The target was Peptidase M15 from Xylanimonas oleitrophica, possibly just one domain of it: MAGHGASSDRSPFDLDQSPTGPSTLEVLNNSVAAPATSEGIAAAPRVMREAAAASRTMDREPLPGCDASVEVTSSNGKLTAAELCELWDSGDRLQPRAAVALSALNEAFKAEFGRDLTLVASYRSLGAQHSIKASRGFLAAQPGYSMHGWGLAIDLSSQETGNPDVYKWIVRNGAAYGWENPPWAQRGGSGKYEPWHFEYRPGVEEVSTWH

The starting design was a 94-residue helical minibinder: SDDEDEEDAEHARDALQQALSQLQEADDERKERRIAAEIVSSIASYRRFSRRAGRRLSPEEDRRFQQLYEAARRYAESGSPSDLEELLAAIERL

The two are predicted to dock like this:
């Protein structure tokens, strides 16, 4: 099965699939920081202004039943029900702040495309991480280190990655909500090429063992 | 035309490869059935765009894609464990 997927010349099948920290986050921080003057702020990209407006709207009803102030104190893969919020698609769950941010992005996505984002993965328990590692061997992240185990990662369905206009929109607009395809997962990156894999940057910065 | 069809066939092949990979990681029936439907769609698209680009699949290749297509379609509709086992077996034969 994996052999048929190996048409890509990148096969970064290694245990070091963690989001390697600084490159995408540093770019976003530099972009925000670069216009140091108030006039530079007025020149901010229109996409970021539109995303910011959408975020403010979602703050009034970000995700019913989701308390974004809840802090995660459990370890990777052992988050409690109180530390996870269910998304629009039953069975998908994330840390509260990540869930609220993704829900806001999904509202913008729905406004553009008329439907919800389609996900195939979100929070993974430690047991699920072990099961995946057993079936994939060294191709999977070490259990206990995956951002899915923190409720800070999602995987998009091929419906989203397989439509270039849709995928470009998600990449372009997700950053303003803190959601990005991390550099290690990109073509030419240090890890496995995973265009479907997105992470919530503020949460990753807080929990990353690489910081 | 031919360049566009070749590009579309490549996108469909990439979508199929992603769906095959994601099925191995899915941990609930609803997501497994969603991925199976994506396998069906990706195979149909790949065969259509390959033909338009002037590419013919070998008879053996076409037979394996047909077997995979049928297994994926059945599982997407049924959600039954036996249909999933057949789908996984068809993937192993690729």
């Amino acid at each position: 099965m994996a052999g048929h997927g190996a048409s890509s010349d990148r096969s970064p099948f290694d245990l070091d699939q963690s989001p390697t920290g600084p490159s995408t986050l540093e770019v976003l921080n530099n972009s925000v920081a670069a216009p140091a003057t108030s006039e530079g702020i007025a020149a901010a990209p229109r996409v970021m202004r539109e995303a910011a407006a959408a975020s403010r709207t979602m703050d009034r009803e970000p995700l019913p039943g989701c308390d974004a102030s809840v802090e995660v104190t459990s370890s990777n893969g052992k988050l409690t029900a109180a530390e996870l919020c269910e998304l629009w698609d039953s069975g998908d769950r994330l840390q509260p702040r990540a869930a609220v941010a993704l829900s806001a992005l999904n509202e913008a996505f729905k406004a553009e495309f008329g439907r919800d984002l389609t996900l195939v993965a979100s929070y993974r328990s430690l047991g699920a991480q072990h099961s995946i590692k057993a079936s994939r061997g060294f191709l999977a992240a070490q259990p206990g280190y995956s951002m899915h185990g923190w409720g800070l990662a999602i995987d998009l369905s091929s419906q989203e990655t397989g439509n270039p206009d849709v995928y470009k929109w998600i990449v372009r607009n997700g950053a303003a909500y803190g959601w990005e395809n991390p550099p290690w997962a990109q073509r030419g990156g240090s890890g496995k090429y995973e265009p479907w894999h997105f992470e919530y940057r503020p949460g990753v910065e807080e929990v990353s063992t690489w910081h | 035309s031919d360049d566009e069809d070749e590009e579309d066939a490549e996108h469909a092949r990439d979508a199929l490869q992603q769906a095959l990979s994601q099925l191995q990681e899915a941990d609930d029936e609803r997501k497994e059935r969603r991925i199976a439907a994506e396998i069906v769609s990706s195979i149909a698209s790949y065969r259509r765009f390959s033909r338009r680009a002037g590419r013919r699949l070998s008879p053996e290749e076409d037979r394996r894609f047909q077997q995979l297509y049928e297994a994926a379609r059945r599982y997407a509709e049924s959600g039954s464990p036996s249909d999933l086992e057949e789908l996984l077996a068809a993937i192993e034969r690729l």

The site on the target combined charged loop residues (D89, D92, R124), the nonpolar V120 and W196, a strand carrying D155 and L156, and helical stretches around I132 and S158. The binder met this surface with its first two helices. All structures and outcomes described here were computed, not measured.

## Mutant 1: H11R and E38L

With H11R and E38L applied, binding was predicted to strengthen. In the binder's first helix, H11 had rested against target P164, which arginine only grazed. In the second, E38 had hydrogen-bonded to target S157 and S158, whereas leucine lightly brushed those residues and Q159. Leucine may have spared the cost of burying a charge, but the binder also docked differently, and neither change was tested alone. Both were kept.

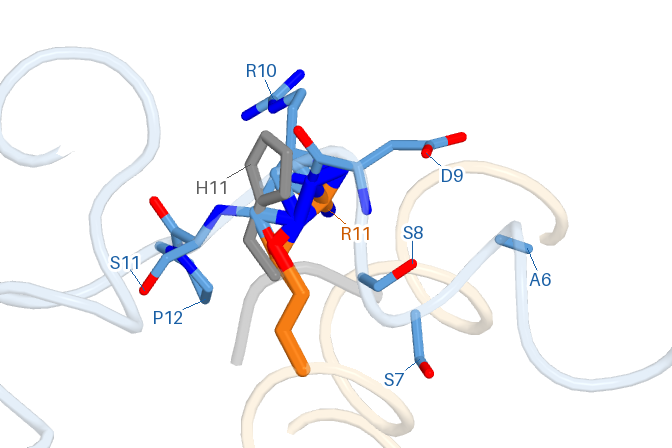
H11R near target residues A6 to P12, with the old side chain gray, the new one orange and the target's residues blue. Throughout, dashed lines are the polar contacts of just the one model drawn; the text counts only contacts that most of the models share.

## Mutant 2: E7D and R34N

The binder was altered by E7D and R34N, and its predicted grip loosened sharply. No reliable docking emerged. Binder E7 had made no lasting contact, but R34, in the second helix, had formed a salt bridge with target D89, lain against T118 and hydrogen-bonded to the L119 backbone. Short, neutral asparagine lacks arginine's reach and charge, making R34N the likelier cause. The pair was discarded.

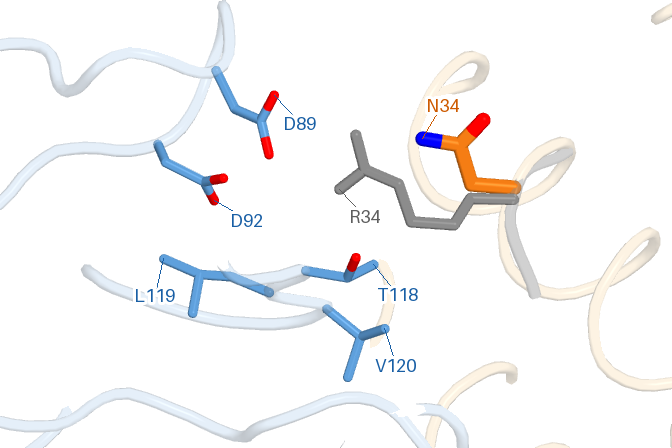
R34N overlaid on the earlier pose, with target D89, D92, T118, L119 and V120.

## Mutant 3: E25D

For E25D, predicted affinity roughly matched the best design so far. Binder E25, in the first helix, had formed salt bridges with target R124 and R136 and leaned on I132, while sitting near the like-charged D155. The shorter aspartate only skimmed R124 and I132 in a shifted pose, suggesting that those bridges contributed little overall. E25 stayed.

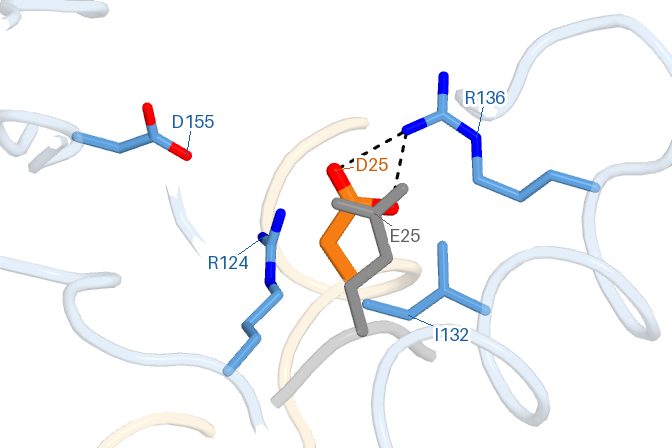
E25D with target R124, I132, R136 and D155.

## Mutant 4: E25F and D27F

E25F and D27F together were expected to weaken binding. Binder F25 gave up the salt bridges for glancing contact with target I132, R136, L139 and A140. In the adjoining binder loop, D27 had just reached target Y123, whereas F27 settled against A128 and I132. The pose moved, perhaps because the bulky rings were hard to accommodate. Neither was kept.

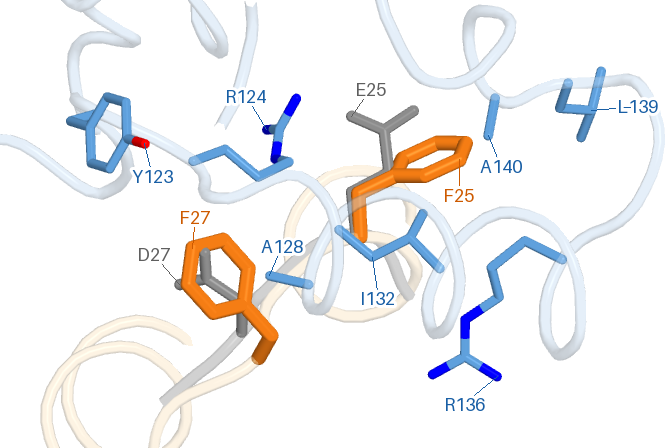
E25F and D27F with target residues including R124, A128, I132 and R136.

## Mutant 5: S21I

S21I was evaluated next and helped predicted binding. In the first helix, binder S21 had made only faint contact with target R136 and K192. After a shift in pose, isoleucine lay against target W196. A branched hydrocarbon suits tryptophan's broad ring, which probably explained the gain. The change was carried forward.

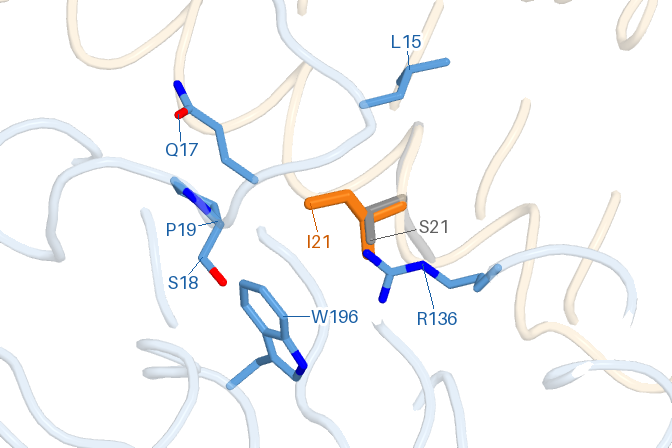
S21I with target residues including R136 and W196.

## Mutant 6: L94I

With L94I, the modelled complex seemed about as tightly bound. The binder's terminal leucine had touched target F13. Isoleucine lost that contact, while the shifted pose brought binder R13 against target L15. These contacts appeared to be peripheral, and L94 stayed.

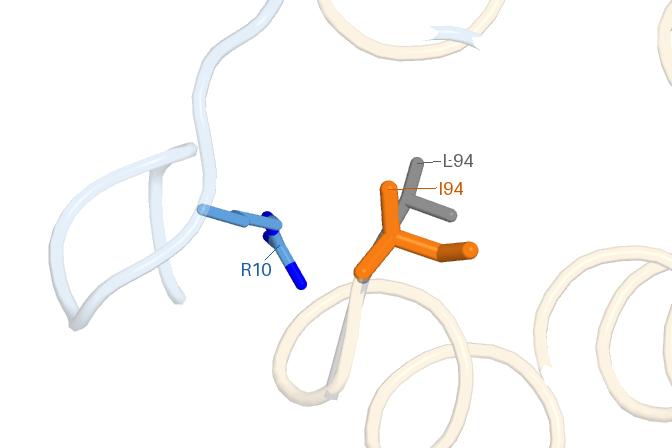
L94I with target R10.

## Mutant 7: A19D and S80D

Applying A19D and S80D strengthened the predicted interaction. Binder A19, in the first helix, had no stable partner, but aspartate hydrogen-bonded to target S158, whose hydroxyl suits a carboxylate. Binder loop position 80 made no lasting contact before or after. The new bond was the more plausible explanation, although A19D was never tested alone. Both changes joined the best design so far.

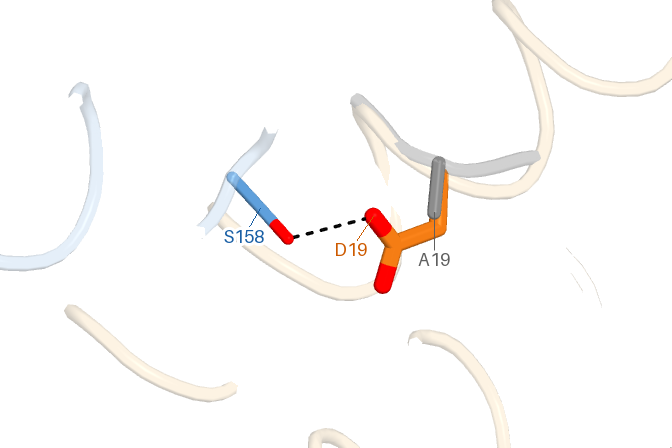
A19D with target S158.

## Mutant 8: A15N and Q17G

A15N and Q17G, both in the first helix, left the binder's predicted grip much as it was. Asparagine sat more fully against target S158 than alanine had, and binder position 17 still had no regular partner. The pose shifted, placing binder E25 near the like-charged target E194. That repulsion, or glycine's poor fit to helices, may have offset any benefit. Neither change was retained.

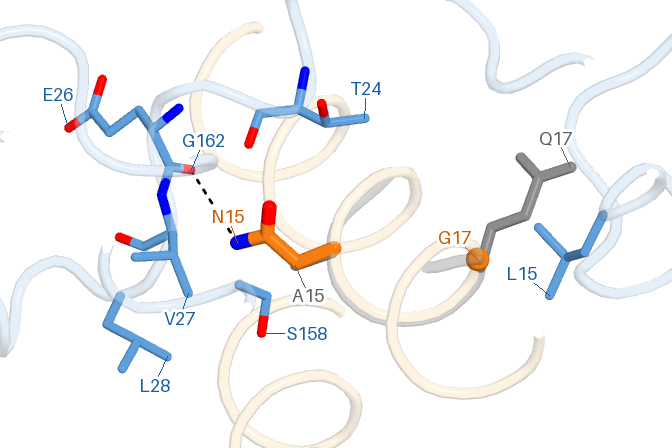
A15N and Q17G with target residues including S158 and G162.

## Mutant 9: I91A and L94I

For I91A with L94I, computed affinity was level with the best design so far. These positions, in the binder's fourth helix and at its tip, now made no persistent target contact with either old or new side chains. That probably explained the indifference, despite some movement in the pose. Both were set aside.

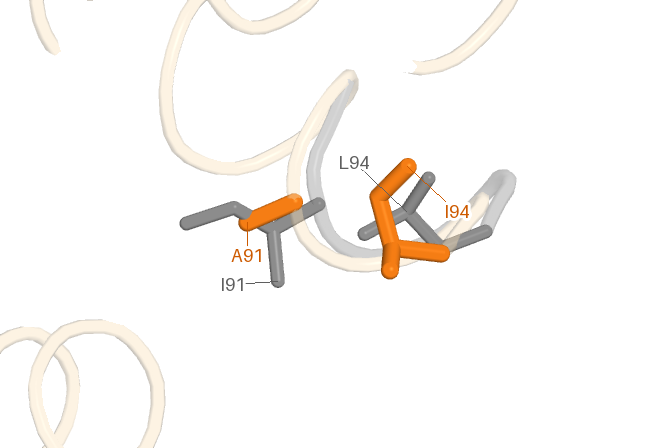
I91A and L94I, with no target residue close enough to be drawn.

## Mutant 10: Q24A

Q24A was expected to leave binding essentially unchanged. Binder Q24, in the first helix, had lain along target R136 and hydrogen-bonded to it. Alanine bonded to R136 through its backbone instead and met L139. As the pose shifted, binder E25 lost target R124 and I132, while binder R30 gained a salt bridge to target D92 and binder L88 reached R136. Gains and losses apparently balanced, and Q24 stayed.

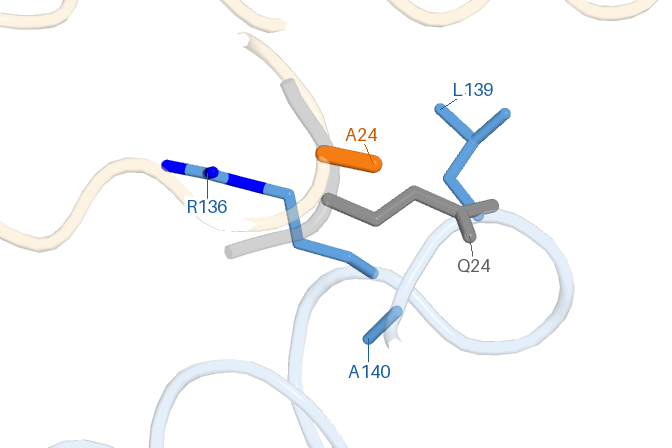
Q24A with target R136, L139 and A140.

## Mutant 11: A15H

A15H was evaluated and hurt predicted binding. Binder A15 had grazed target S158, whereas histidine pressed against G162 and hydrogen-bonded to its backbone. These contacts did not explain the loss. Since the smaller asparagine had been tolerated in mutant 8, the ring may have nudged the helix into a poorer pose. It was dropped.

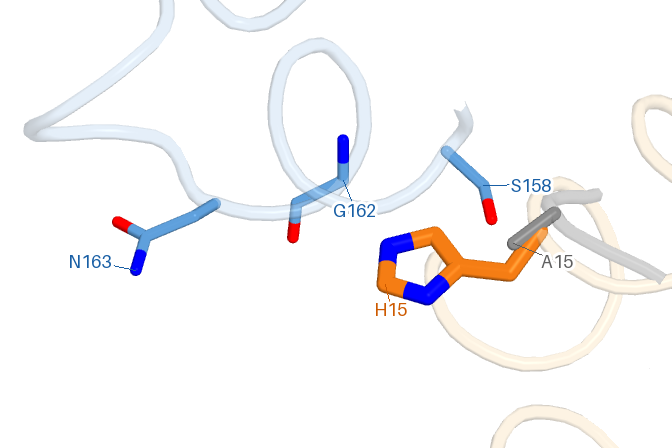
A15H with target S158, G162 and N163.

## Mutant 12: Q22Y and R30A

With Q22Y and R30A, the modelled complex seemed far more loosely bound. Binder Q22 had rested on target V120 and hydrogen-bonded to the L156 backbone. Tyrosine kept V120, added A121 and bonded to R124 and D155 instead. In the second helix, R30A removed a salt bridge to target D89 and a hydrogen bond to the S90 backbone.

The pose also shifted: binder Q18 lost its packing against target S158 and T161, binder R11 moved from P164 to T161, and binder D8 reached P164 and K168. The new contacts apparently could not replace the old, though the changes could not be judged separately. Both were discarded.

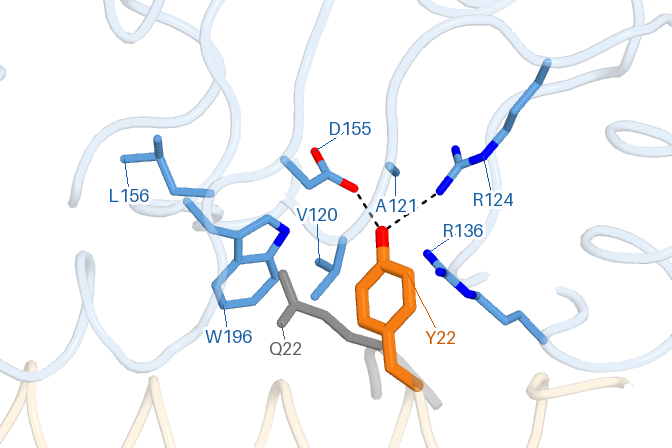
Q22Y with target residues including V120, R124, D155 and L156.

## Mutant 13: E25D and E92A

When E25D and E92A were applied, predicted binding held roughly steady. In a shifted pose, binder D25 formed a salt bridge with target R136, replacing glutamate's contacts with R124 and I132. Binder position 92, in the fourth helix, had no lasting partner either way. As in mutant 3, the shorter acid was tolerated, but neither change was adopted.

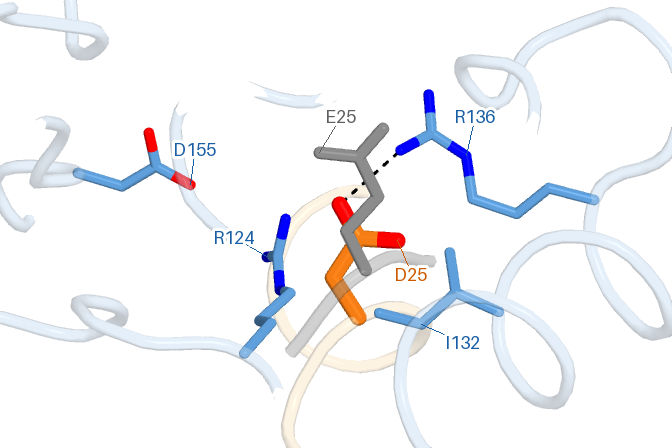
E25D with target R124, I132, R136 and D155.

## Mutant 14: E25I and R48Y

E25I and R48Y kept the binder's predicted grip about the same. Binder I25 traded the salt bridge with target R124 for a hydrogen bond from its own backbone, and binder Q24 lost its packing against target R136 as the pose moved. Binder position 48, in the second helix, remained out of steady contact. Charge at position 25 thus seemed dispensable, perhaps because removing it also relieved repulsion from target D155. Neither change was kept.

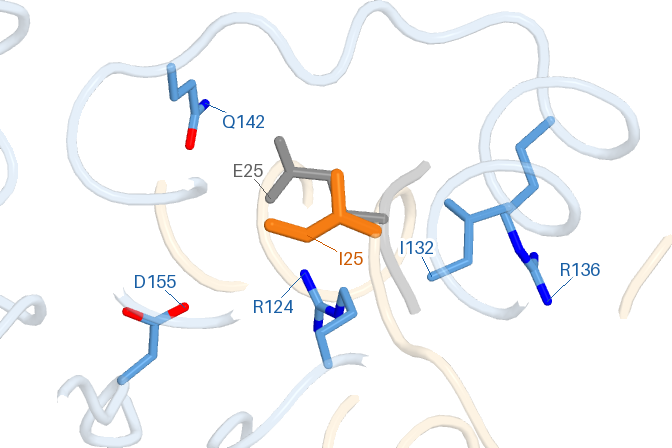
E25I with target R124, I132, R136, Q142 and D155.

## Mutant 15: S41K and R63A

For S41K with R63A, predicted affinity again resembled the best design so far. In the second helix, the long lysine just reached target Q159, where serine had no stable contact. Binder position 63, in the third helix, gained no partner, and a pose shift brought binder E25 near the like-charged target E194. Little had changed at the core of the interface, and both were left out.

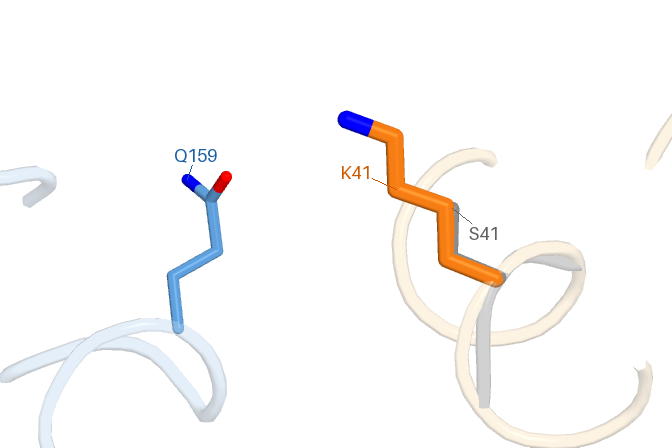
S41K with target Q159.

## The final design

Mutant 7 was best overall. It carried H11R, E38L, S21I, A19D and S80D, had a confidently modelled interface, and was predicted to bind far better than the start.

Its sequence was: SDDEDEEDAERARDALQQDLIQLQEADDERKERRIAALIVSSIASYRRFSRRAGRRLSPEEDRRFQQLYEAARRYAESGDPSDLEELLAAIERL

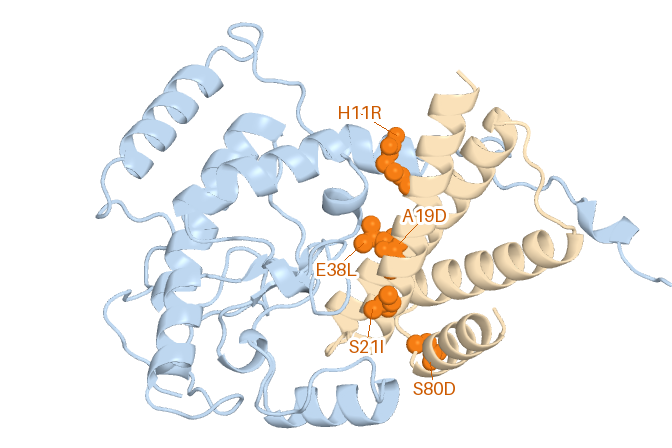
The final complex, with the target pale blue, the binder pale orange and the side chains that differ from the start as orange spheres.

## What the target wants

The predictions favored long, positive side chains at binder positions 30, 31 and 34, facing target D89 and D92, with K31 and I35 covering V120. They also favored glutamines at binder positions 18 and 22, bonded to the target's L156 backbone. This support came from the retained contacts and from the large losses when R30, R34 or Q22 was replaced, always alongside another change.

The clearest single gain came from a branched nonpolar residue at binder position 21, against target W196. An acid at 19 facing target S158, arginine at 11 by P164 and leucine at 38 by Q159 were favored as members of paired changes. Binder positions 24 and 25 were tolerant. The predictions argued against histidine at 15, phenylalanines at both 25 and 27, and giving up the established bonds to the target's D89 loop and L156 backbone for new contacts elsewhere.